Interviewer: We start with a 116-residue nanobody against the bacterial large ribosomal subunit protein bL21.

The target sequence is: MYAICNLKGHQVKVRPDETIKVQYRGDTKPGDIIVLDDILLLHNGKELKIGKPTVSAKVHAKVVEHGRDPKVIVFRKKKRTEYKKHKGHKQWFTLLHIEKIEAN

The starting design is: QVQLVESGGGLVRTGGSLRLSCAASGSINWYSLFKWYRQAPGLQREWIATILDDEIPEYASSVEGRFTGSRENEETVYLYLNNLEPEDTAVYYCEVFFLRTRESYWGQGTQVTVSS

The predicted pose of the binder on its target:
Amino acid sequence: MYAICNLKGHQVKVRPDETIKVQYRGDTKPGDIIVLDDILLLHNGKELKIGKPTVSAKVHAKVVEHGRDPKVIVFRKKKRTEYKKHKGHKQWFTLLHIEKIEAN
Amino acid sequence: QVQLVESGGGLVRTGGSLRLSCAASGSINWYSLFKWYRQAPGLQREWIATILDDEIPEYASSVEGRFTGSRENEETVYLYLNNLEPEDTAVYYCEVFFLRTRESYWGQGTQVTVSS
């Protein structure tokens, strides 16, 4: 079983019991349960359902933590020319643990 | 904005094999669906396979076990046609469908002809 969710224009494939990295959700705390309901595609193990425009399904996710992209921290000193390209881009993320996919 | 080109069709004898290709140009990602269809003369277009990413493709019962779909990369899918029969004679079409926008793009098709 898996689903493809739309999260603010980014498509993410999710499976039960999987941890995924998504765009920062600063309005949440570790331990919070959030519901993703913009489901574009669901495979329930037997058939593939494509949304019209969404599938009647919900994804329950637990906020694990918030963090910063390690790439931004690690590369600060490595390339002088590249630092001009990456000016002002600190990327925060949220880790979500997929608790379950609830099909209609 | 997205263009699809099918290729690999041709004339083959009963029991033969072919590999069809569908190549897309433009911005494509893994969360676009590639679908294969075919249309025999005088018949309605028939869905035969759906390919998402590296997941196991979905197949119509008429071709399951004989045809195999795969996705090489974001822009290219294949359809392997094995144990071909005269009833498999058709124009084979590729569609790409974008999940978020619900937009579809179609190729012009490639002819497969299976002789006795």
């Amino acid at each position: 079983m898996y689903a493809i969710c739309n999260l603010k224009g980014h498509q993410v494939k999710v499976r039960p019991d999987e941890t995924i990295k998504v765009q920062y959700r600063g309005d949440t705390k570790p331990g919070d349960i959030i519901v993703l309901d913009d489901i574009l595609l669901l495979h329930n193990g037997k058939e593939l359902k494509i949304g019209k425009p969404t599938v009647s399904a919900k994804v329950h996710a637990k906020v694990v933590e918030h963090g910063r992209d390690p790439k931004v921290i690690v590369f600060r000193k490595k390339k002088r020319t590249e630092y001009k390209k990456h000016k002002g881009h600190k990327q925060w993320f949220t880790l979500l643990h997929i608790e379950k996919i609830e099909a209609n | 904005q997205v263009q699809l080109v099918e290729s690999g069709g041709g004339l083959v004898r009963t029991g033969g094999s072919l590999r069809l290709s569908c190549a897309a140009s433009g911005s494509i990602n893994w969360y676009s669906l590639f679908k294969w269809y075919r249309q025999a003369p005088g018949l309605q277009r028939e869905w035969i396979a759906t390919i998402l990413d590296d997941e196991i493709p979905e197949y119509a019962s008429s071709v399951e076990g004989r045809f195999t779909g795969s996705r090489e990369n974001e822009e290219t899918v294949y359809l392997y046609l094995n144990n071909l029969e005269p009833e498999d004679t058709a124009v084979y079409y590729c569609e790409v469908f974008f999940l978020r926008t619900r937009e579809s793009y179609w190729g012009q098709g490639t002819q497969v002809t299976v002789s006795s």

How does it sit on the target?

Designer: All structures and binding outcomes here are predictions from modeled complexes, not measurements. Numbering runs sequentially along each chain, with no antibody scheme.

The binder's three CDR loops cover a patch made mostly of strands. Its L33, L52, F97 and L99 share a hydrophobic surface formed by the target's Y2, I4, L40, L41 and I50, while its Y31 lies against target I4, Q11 and K13. Binder D53 forms a salt bridge with target K13, and binder E55 pairs with K13 and R15 while resting on Y2. Binder E58 hydrogen-bonds to target H43. In CDR3, R100 lies along target N6, G9 and Q11, and R102 meets target P53.

Interviewer: What does the swap L99T do in CDR3?

Designer: Predicted binding is much weaker. The leucine nestles among the target's I4, L40 and L41, and with threonine the model finds no reliable placement for the binder. Threonine is shorter and carries a hydroxyl, so it probably leaves that greasy spot underfilled. L99 stays.

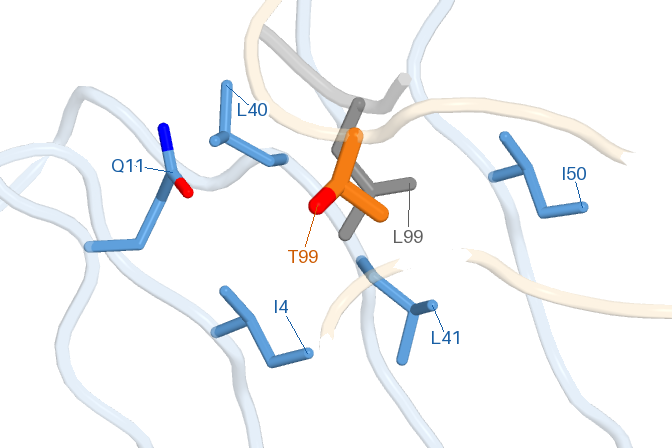
The L99T swap near target I4, Q11, L40, L41 and I50, with the old side chain in gray, the new one in orange and target residues in blue. These views use one predicted model apiece and draw its polar contacts as dashes; the description keeps to bonds found in a majority of the models.

Interviewer: And N29G, in CDR1?

Designer: Predicted binding is essentially unchanged. The asparagine only grazes the target's Q11, and glycine makes no lasting contact, so there seems to be little to lose. The swap isn't kept.

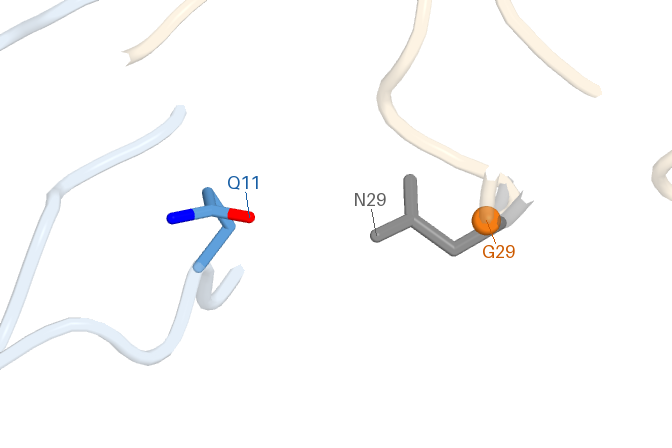
The N29G swap beside target Q11.

Interviewer: Back at position 99, how does L99W fare?

Designer: This mutant has far weaker predicted binding. The leucine's fit against target I4, L40 and L41 gives way to an uncertain arrangement. Tryptophan is hydrophobic, but its rigid double ring may be too large. Together with threonine, it suggests that size and shape matter here as well as greasiness, and leucine remains.

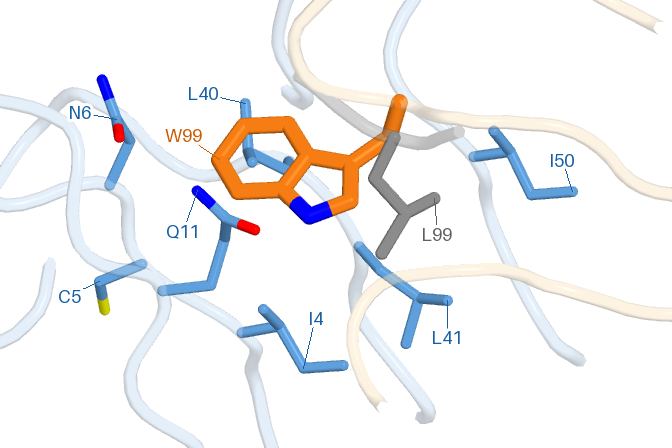
L99W laid onto the earlier design's pose, among target I4, C5, N6, Q11, L40, L41 and I50.

Interviewer: What about E58Q, at the end of CDR2?

Designer: It makes no real difference to predicted binding. The glutamate hydrogen-bonds to target H43, whereas glutamine leans on target L48 instead. One contact may offset the other, or neither may matter much. The design keeps E58.

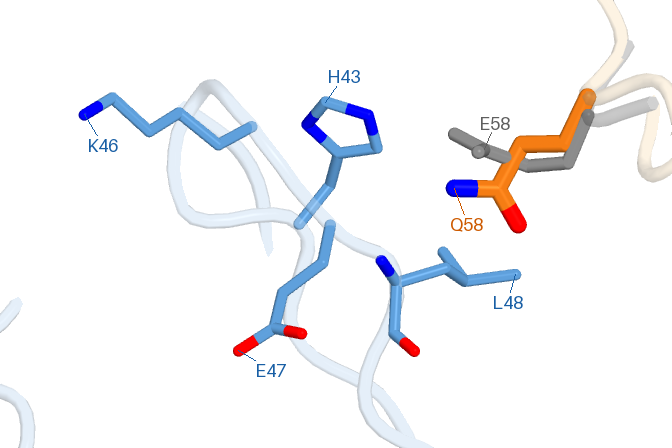
The E58Q swap near target H43, K46, E47 and L48.

Interviewer: How does L33N turn out in CDR1?

Designer: Binding is predicted to be much weaker. L33 sits against the target's L41 and I50, and the asparagine mutant has no well-defined docking position. The two side chains are similar in size, so polarity is the likely problem: an amide gives up water there and gets no hydrogen bonds from those side chains in return. L33 stays.

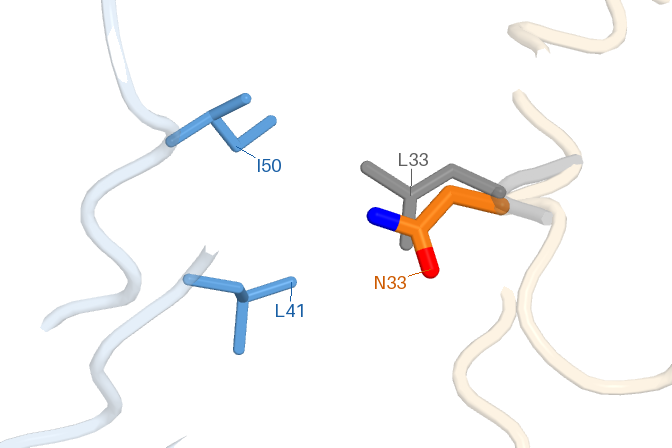
L33N laid onto the earlier design's pose, next to target L41 and I50.

Interviewer: And Y31Q, in the same loop?

Designer: Predicted binding becomes far weaker. The tyrosine spans target I4, Q11 and K13, and with glutamine the model cannot settle on a pose. Even polar residues like Q11 and K13 have hydrocarbon stems, and a flexible amide side chain presumably covers those, and I4, poorly. The starting sequence is still the best design so far.

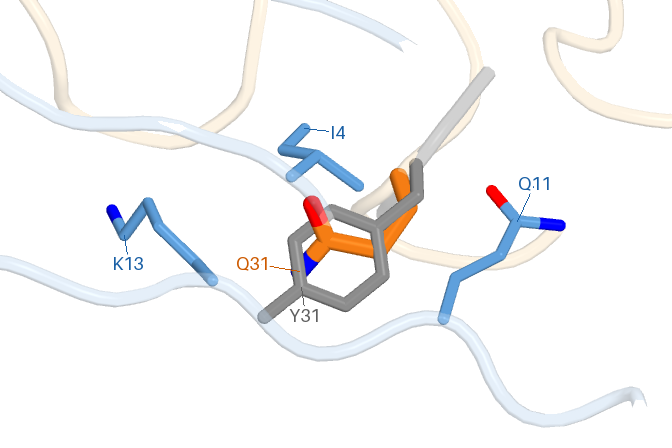
The Y31Q swap against target I4, Q11 and K13.

Interviewer: What happens with L52F in CDR2, together with R100E and R102G in CDR3?

Designer: The combination gives much weaker predicted binding. Originally L52 fits against target Y2, I4 and L41, R100 against N6, G9 and Q11, and R102 against P53. The mutant has no trustworthy pose. Phenylalanine might crowd its site, the charge reversal might be unwelcome, or glycine might remove support, but this mutant cannot separate those effects. None of the swaps is kept.

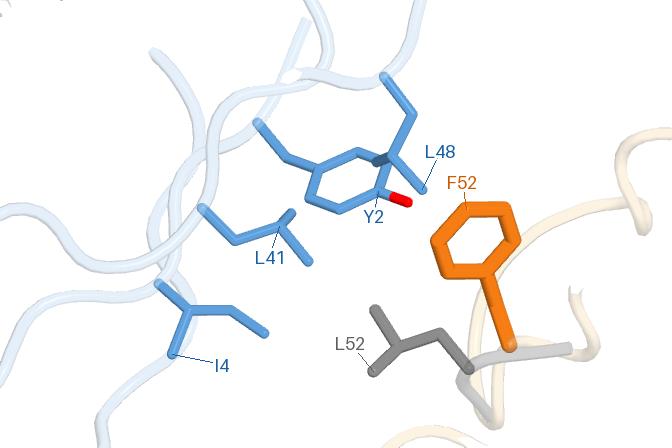
L52F laid onto the earlier design's pose, near target Y2, I4, L41 and L48.

Interviewer: And R102G on its own?

Designer: Predicted binding is weaker, though less drastically. Glycine has no side chain to rest on target P53, and the binder's placement is again uncertain. Extra flexibility in CDR3 could also contribute. The smaller loss suggests that L52F, R100E or both add to the damage in the combination. R102 stays.

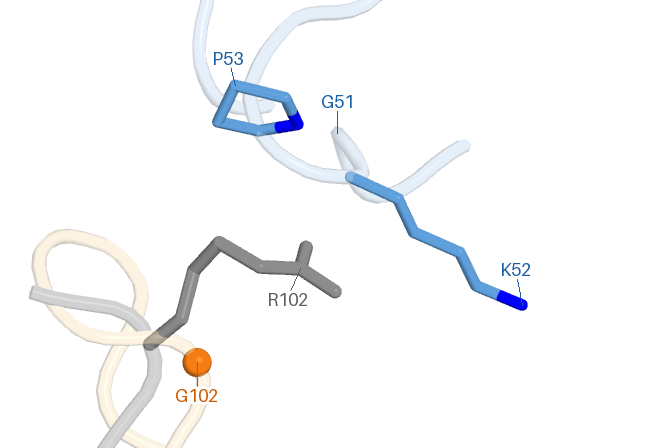
The R102G swap beside target G51, K52 and P53.

Interviewer: What does R100L do?

Designer: It makes predicted binding stronger. Arginine lies along the target's N6, G9 and Q11. Leucine keeps N6 and Q11, gives up G9 and reaches L40, which binder L99 also touches. That plausibly extends the hydrophobic core, and the arginine has no salt bridge to lose. This mutant becomes the best design so far.

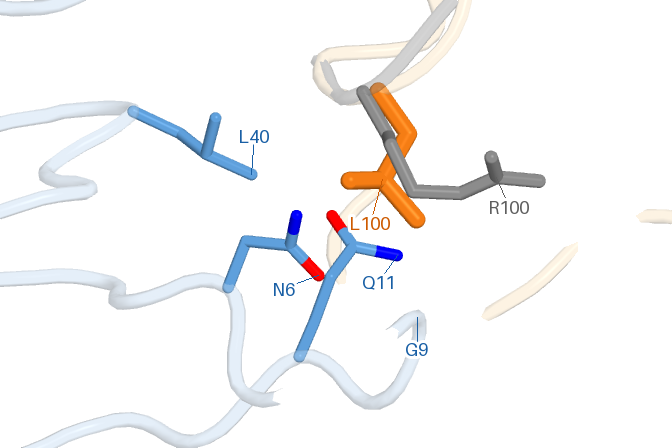
The R100L swap among target N6, G9, Q11 and L40.

Interviewer: With L100 in place, how does N29D do?

Designer: Predicted binding is stronger again. Where asparagine only brushes target Q11, aspartate makes a hydrogen bond to it. A carboxylate is a good acceptor, and the positive K13 in this region may suit its charge. That would explain why removing the asparagine changes little while an acid helps. D29 is carried forward with L100.

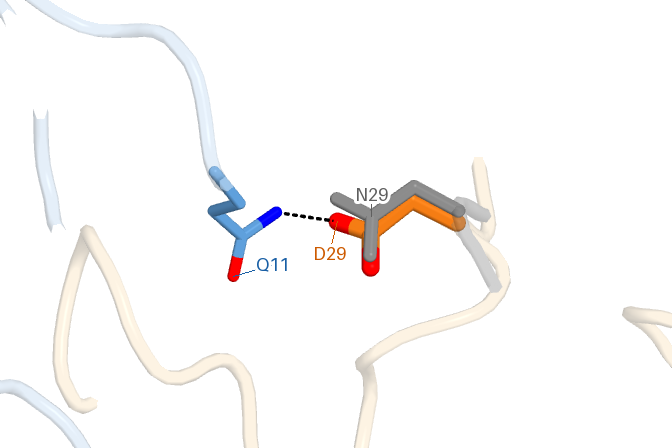
The N29D swap beside target Q11.

Interviewer: What about F97I, in CDR3?

Designer: That mutant's predicted binding is weaker. Phenylalanine rests firmly on target I50, but isoleucine hardly reaches it. Binder L33 also loses target L41, and binder E55 loses its close packing against target K13. The ring seems to supply reach and perhaps to steady the wider interface, so F97 stays.

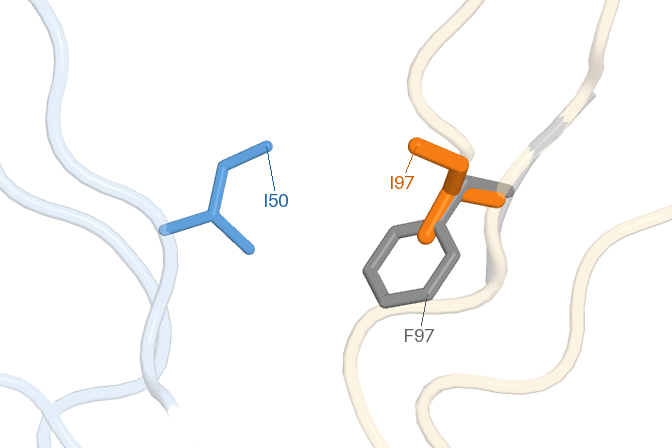
The F97I swap beside target I50.

Interviewer: How do W30R, Y31F and S32A do together in CDR1?

Designer: They yield stronger predicted binding. F31 covers target I4, Q11 and K13 just as tyrosine does, so the hydroxyl looks dispensable. Position 32 has no consistent contact before or after. Neither does W30, and its replacement R30 sits near target K13, where like charges should repel. Elsewhere, binder D54 gains a salt bridge with K13, while E55 no longer nestles against that lysine.

The new salt bridge may help, but the contacts don't fully explain the gain, and no single swap can take the credit. All three join the best design so far.

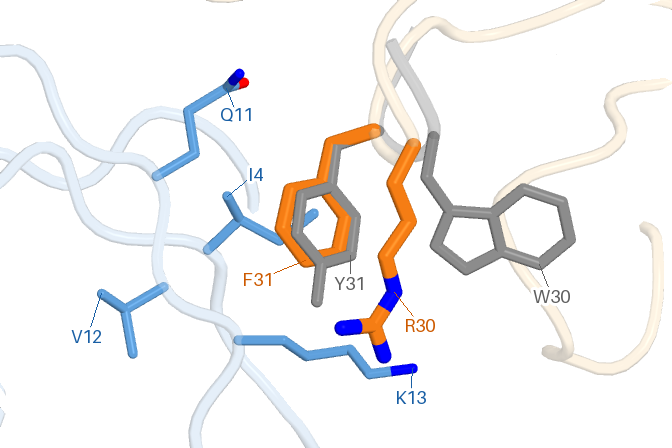
The Y31F and W30R swaps near target I4, Q11, V12 and K13.

Interviewer: From there, what does L100G do?

Designer: It leaves predicted binding weaker. Leucine contacts target N6, Q11 and L40, while glycine only skims Q11 and L40. Binder F31 picks up target V12, but D29 loses its hydrogen bond to Q11. This suggests that leucine's advantage over arginine comes from filling the space with a nonpolar side chain, beyond simply removing a charge. L100 stays.

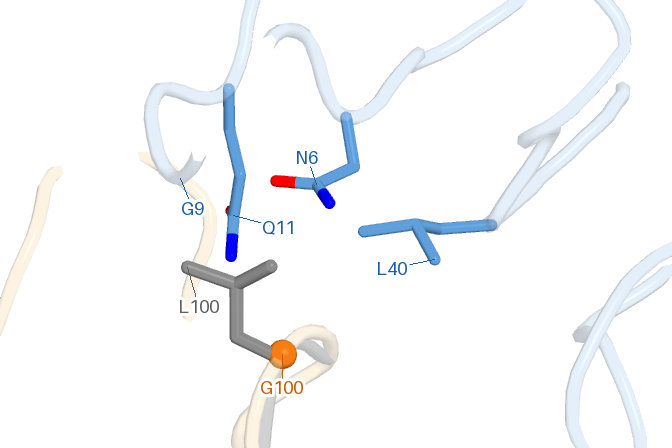
The L100G swap among target N6, G9, Q11 and L40.

Interviewer: And F31Q, L100E and R102M together?

Designer: Predicted binding is far weaker, and the binder adopts a different pose. Its residue 31 moves from target I4, Q11 and K13 to I50, and residue 100 moves from N6, Q11 and L40 to L48. R102, which in the best design so far hydrogen-bonds to the target's G51 backbone and lies on K52 and P53, becomes a methionine over at I4 and K13.

Putting polar groups in place of two hydrophobic ones probably undermines the original fit, in line with Y31Q, though I can't divide the blame. None is carried forward.

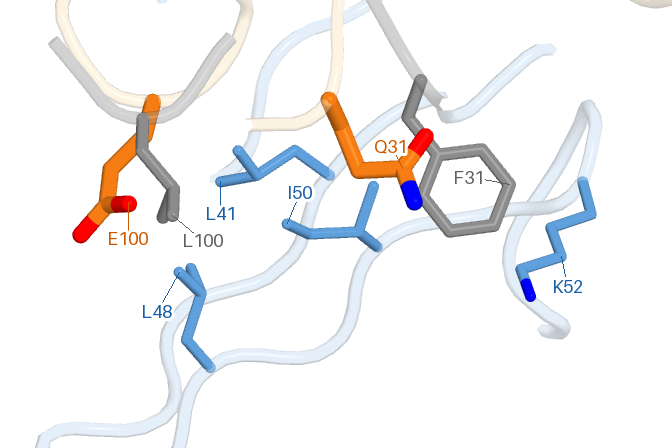
F31Q and L100E with the old binder laid onto the new pose, near target L41, L48, I50 and K52.

Interviewer: What about R102N alone?

Designer: Predicted binding stays about level. Asparagine loses target K52 but keeps P53 and the hydrogen bond to the G51 backbone. Given the glycine result, a side chain that maintains those contacts appears useful, while the positive charge seems optional. The design retains R102.

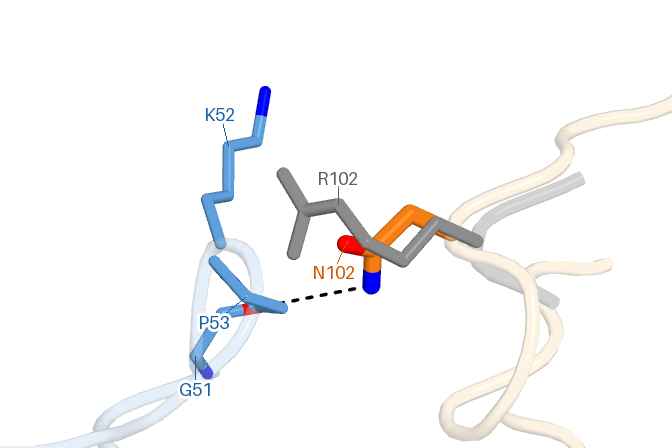
The R102N swap beside target G51, K52 and P53.

Interviewer: And F31L?

Designer: There is little change in predicted binding. Leucine touches the same target residues, I4, Q11 and K13, although binder F97 loses contact with target I50. With tyrosine, phenylalanine and leucine all accommodated and glutamine disfavored, the position seems to need nonpolar bulk more than an aromatic ring. F31 stays.

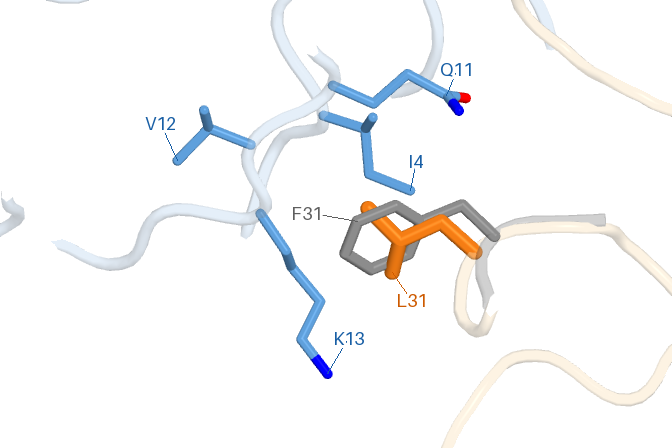
The F31L swap near target I4, Q11, V12 and K13.

Interviewer: Which design comes out best overall?

Designer: The one carrying N29D, W30R, Y31F, S32A and R100L. Its predicted binding is much stronger than the starting design's, and its interface is modeled with confidence.

Its sequence is: QVQLVESGGGLVRTGGSLRLSCAASGSIDRFALFKWYRQAPGLQREWIATILDDEIPEYASSVEGRFTGSRENEETVYLYLNNLEPEDTAVYYCEVFFLLTRESYWGQGTQVTVSS

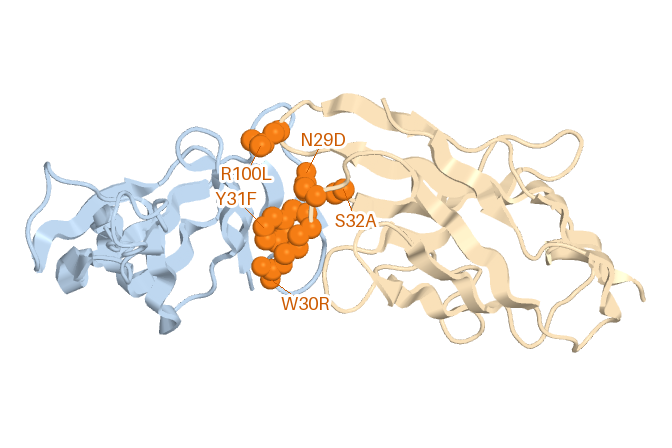
The whole final complex, with the target in pale blue, the binder in pale orange and the side chains that differ from the start as orange spheres.

Interviewer: So what does this target want from a binder?

Designer: The predictions favor closely fitted hydrophobic cover over the target's Y2, I4, L40, L41 and I50. On the binder, that means leucine at 33, 99 and 100, phenylalanine at 97, and a sizable nonpolar side chain at 31. L52 belongs to this core too, though it is never changed alone.

Around the core, they favor aspartate at 29, hydrogen-bonding to target Q11, and arginine or asparagine at 102, meeting the target's G51 backbone and P53. Binder D53, D54 and E55 pair with target K13, and E55 also with R15, although no swap tests those acids. Position 58 accepts glutamate or glutamine.

The predictions argue against polar side chains at 31, 33 and 99, a residue as bulky as tryptophan at 99, a shorter one at 97, and glycine at 100 or 102.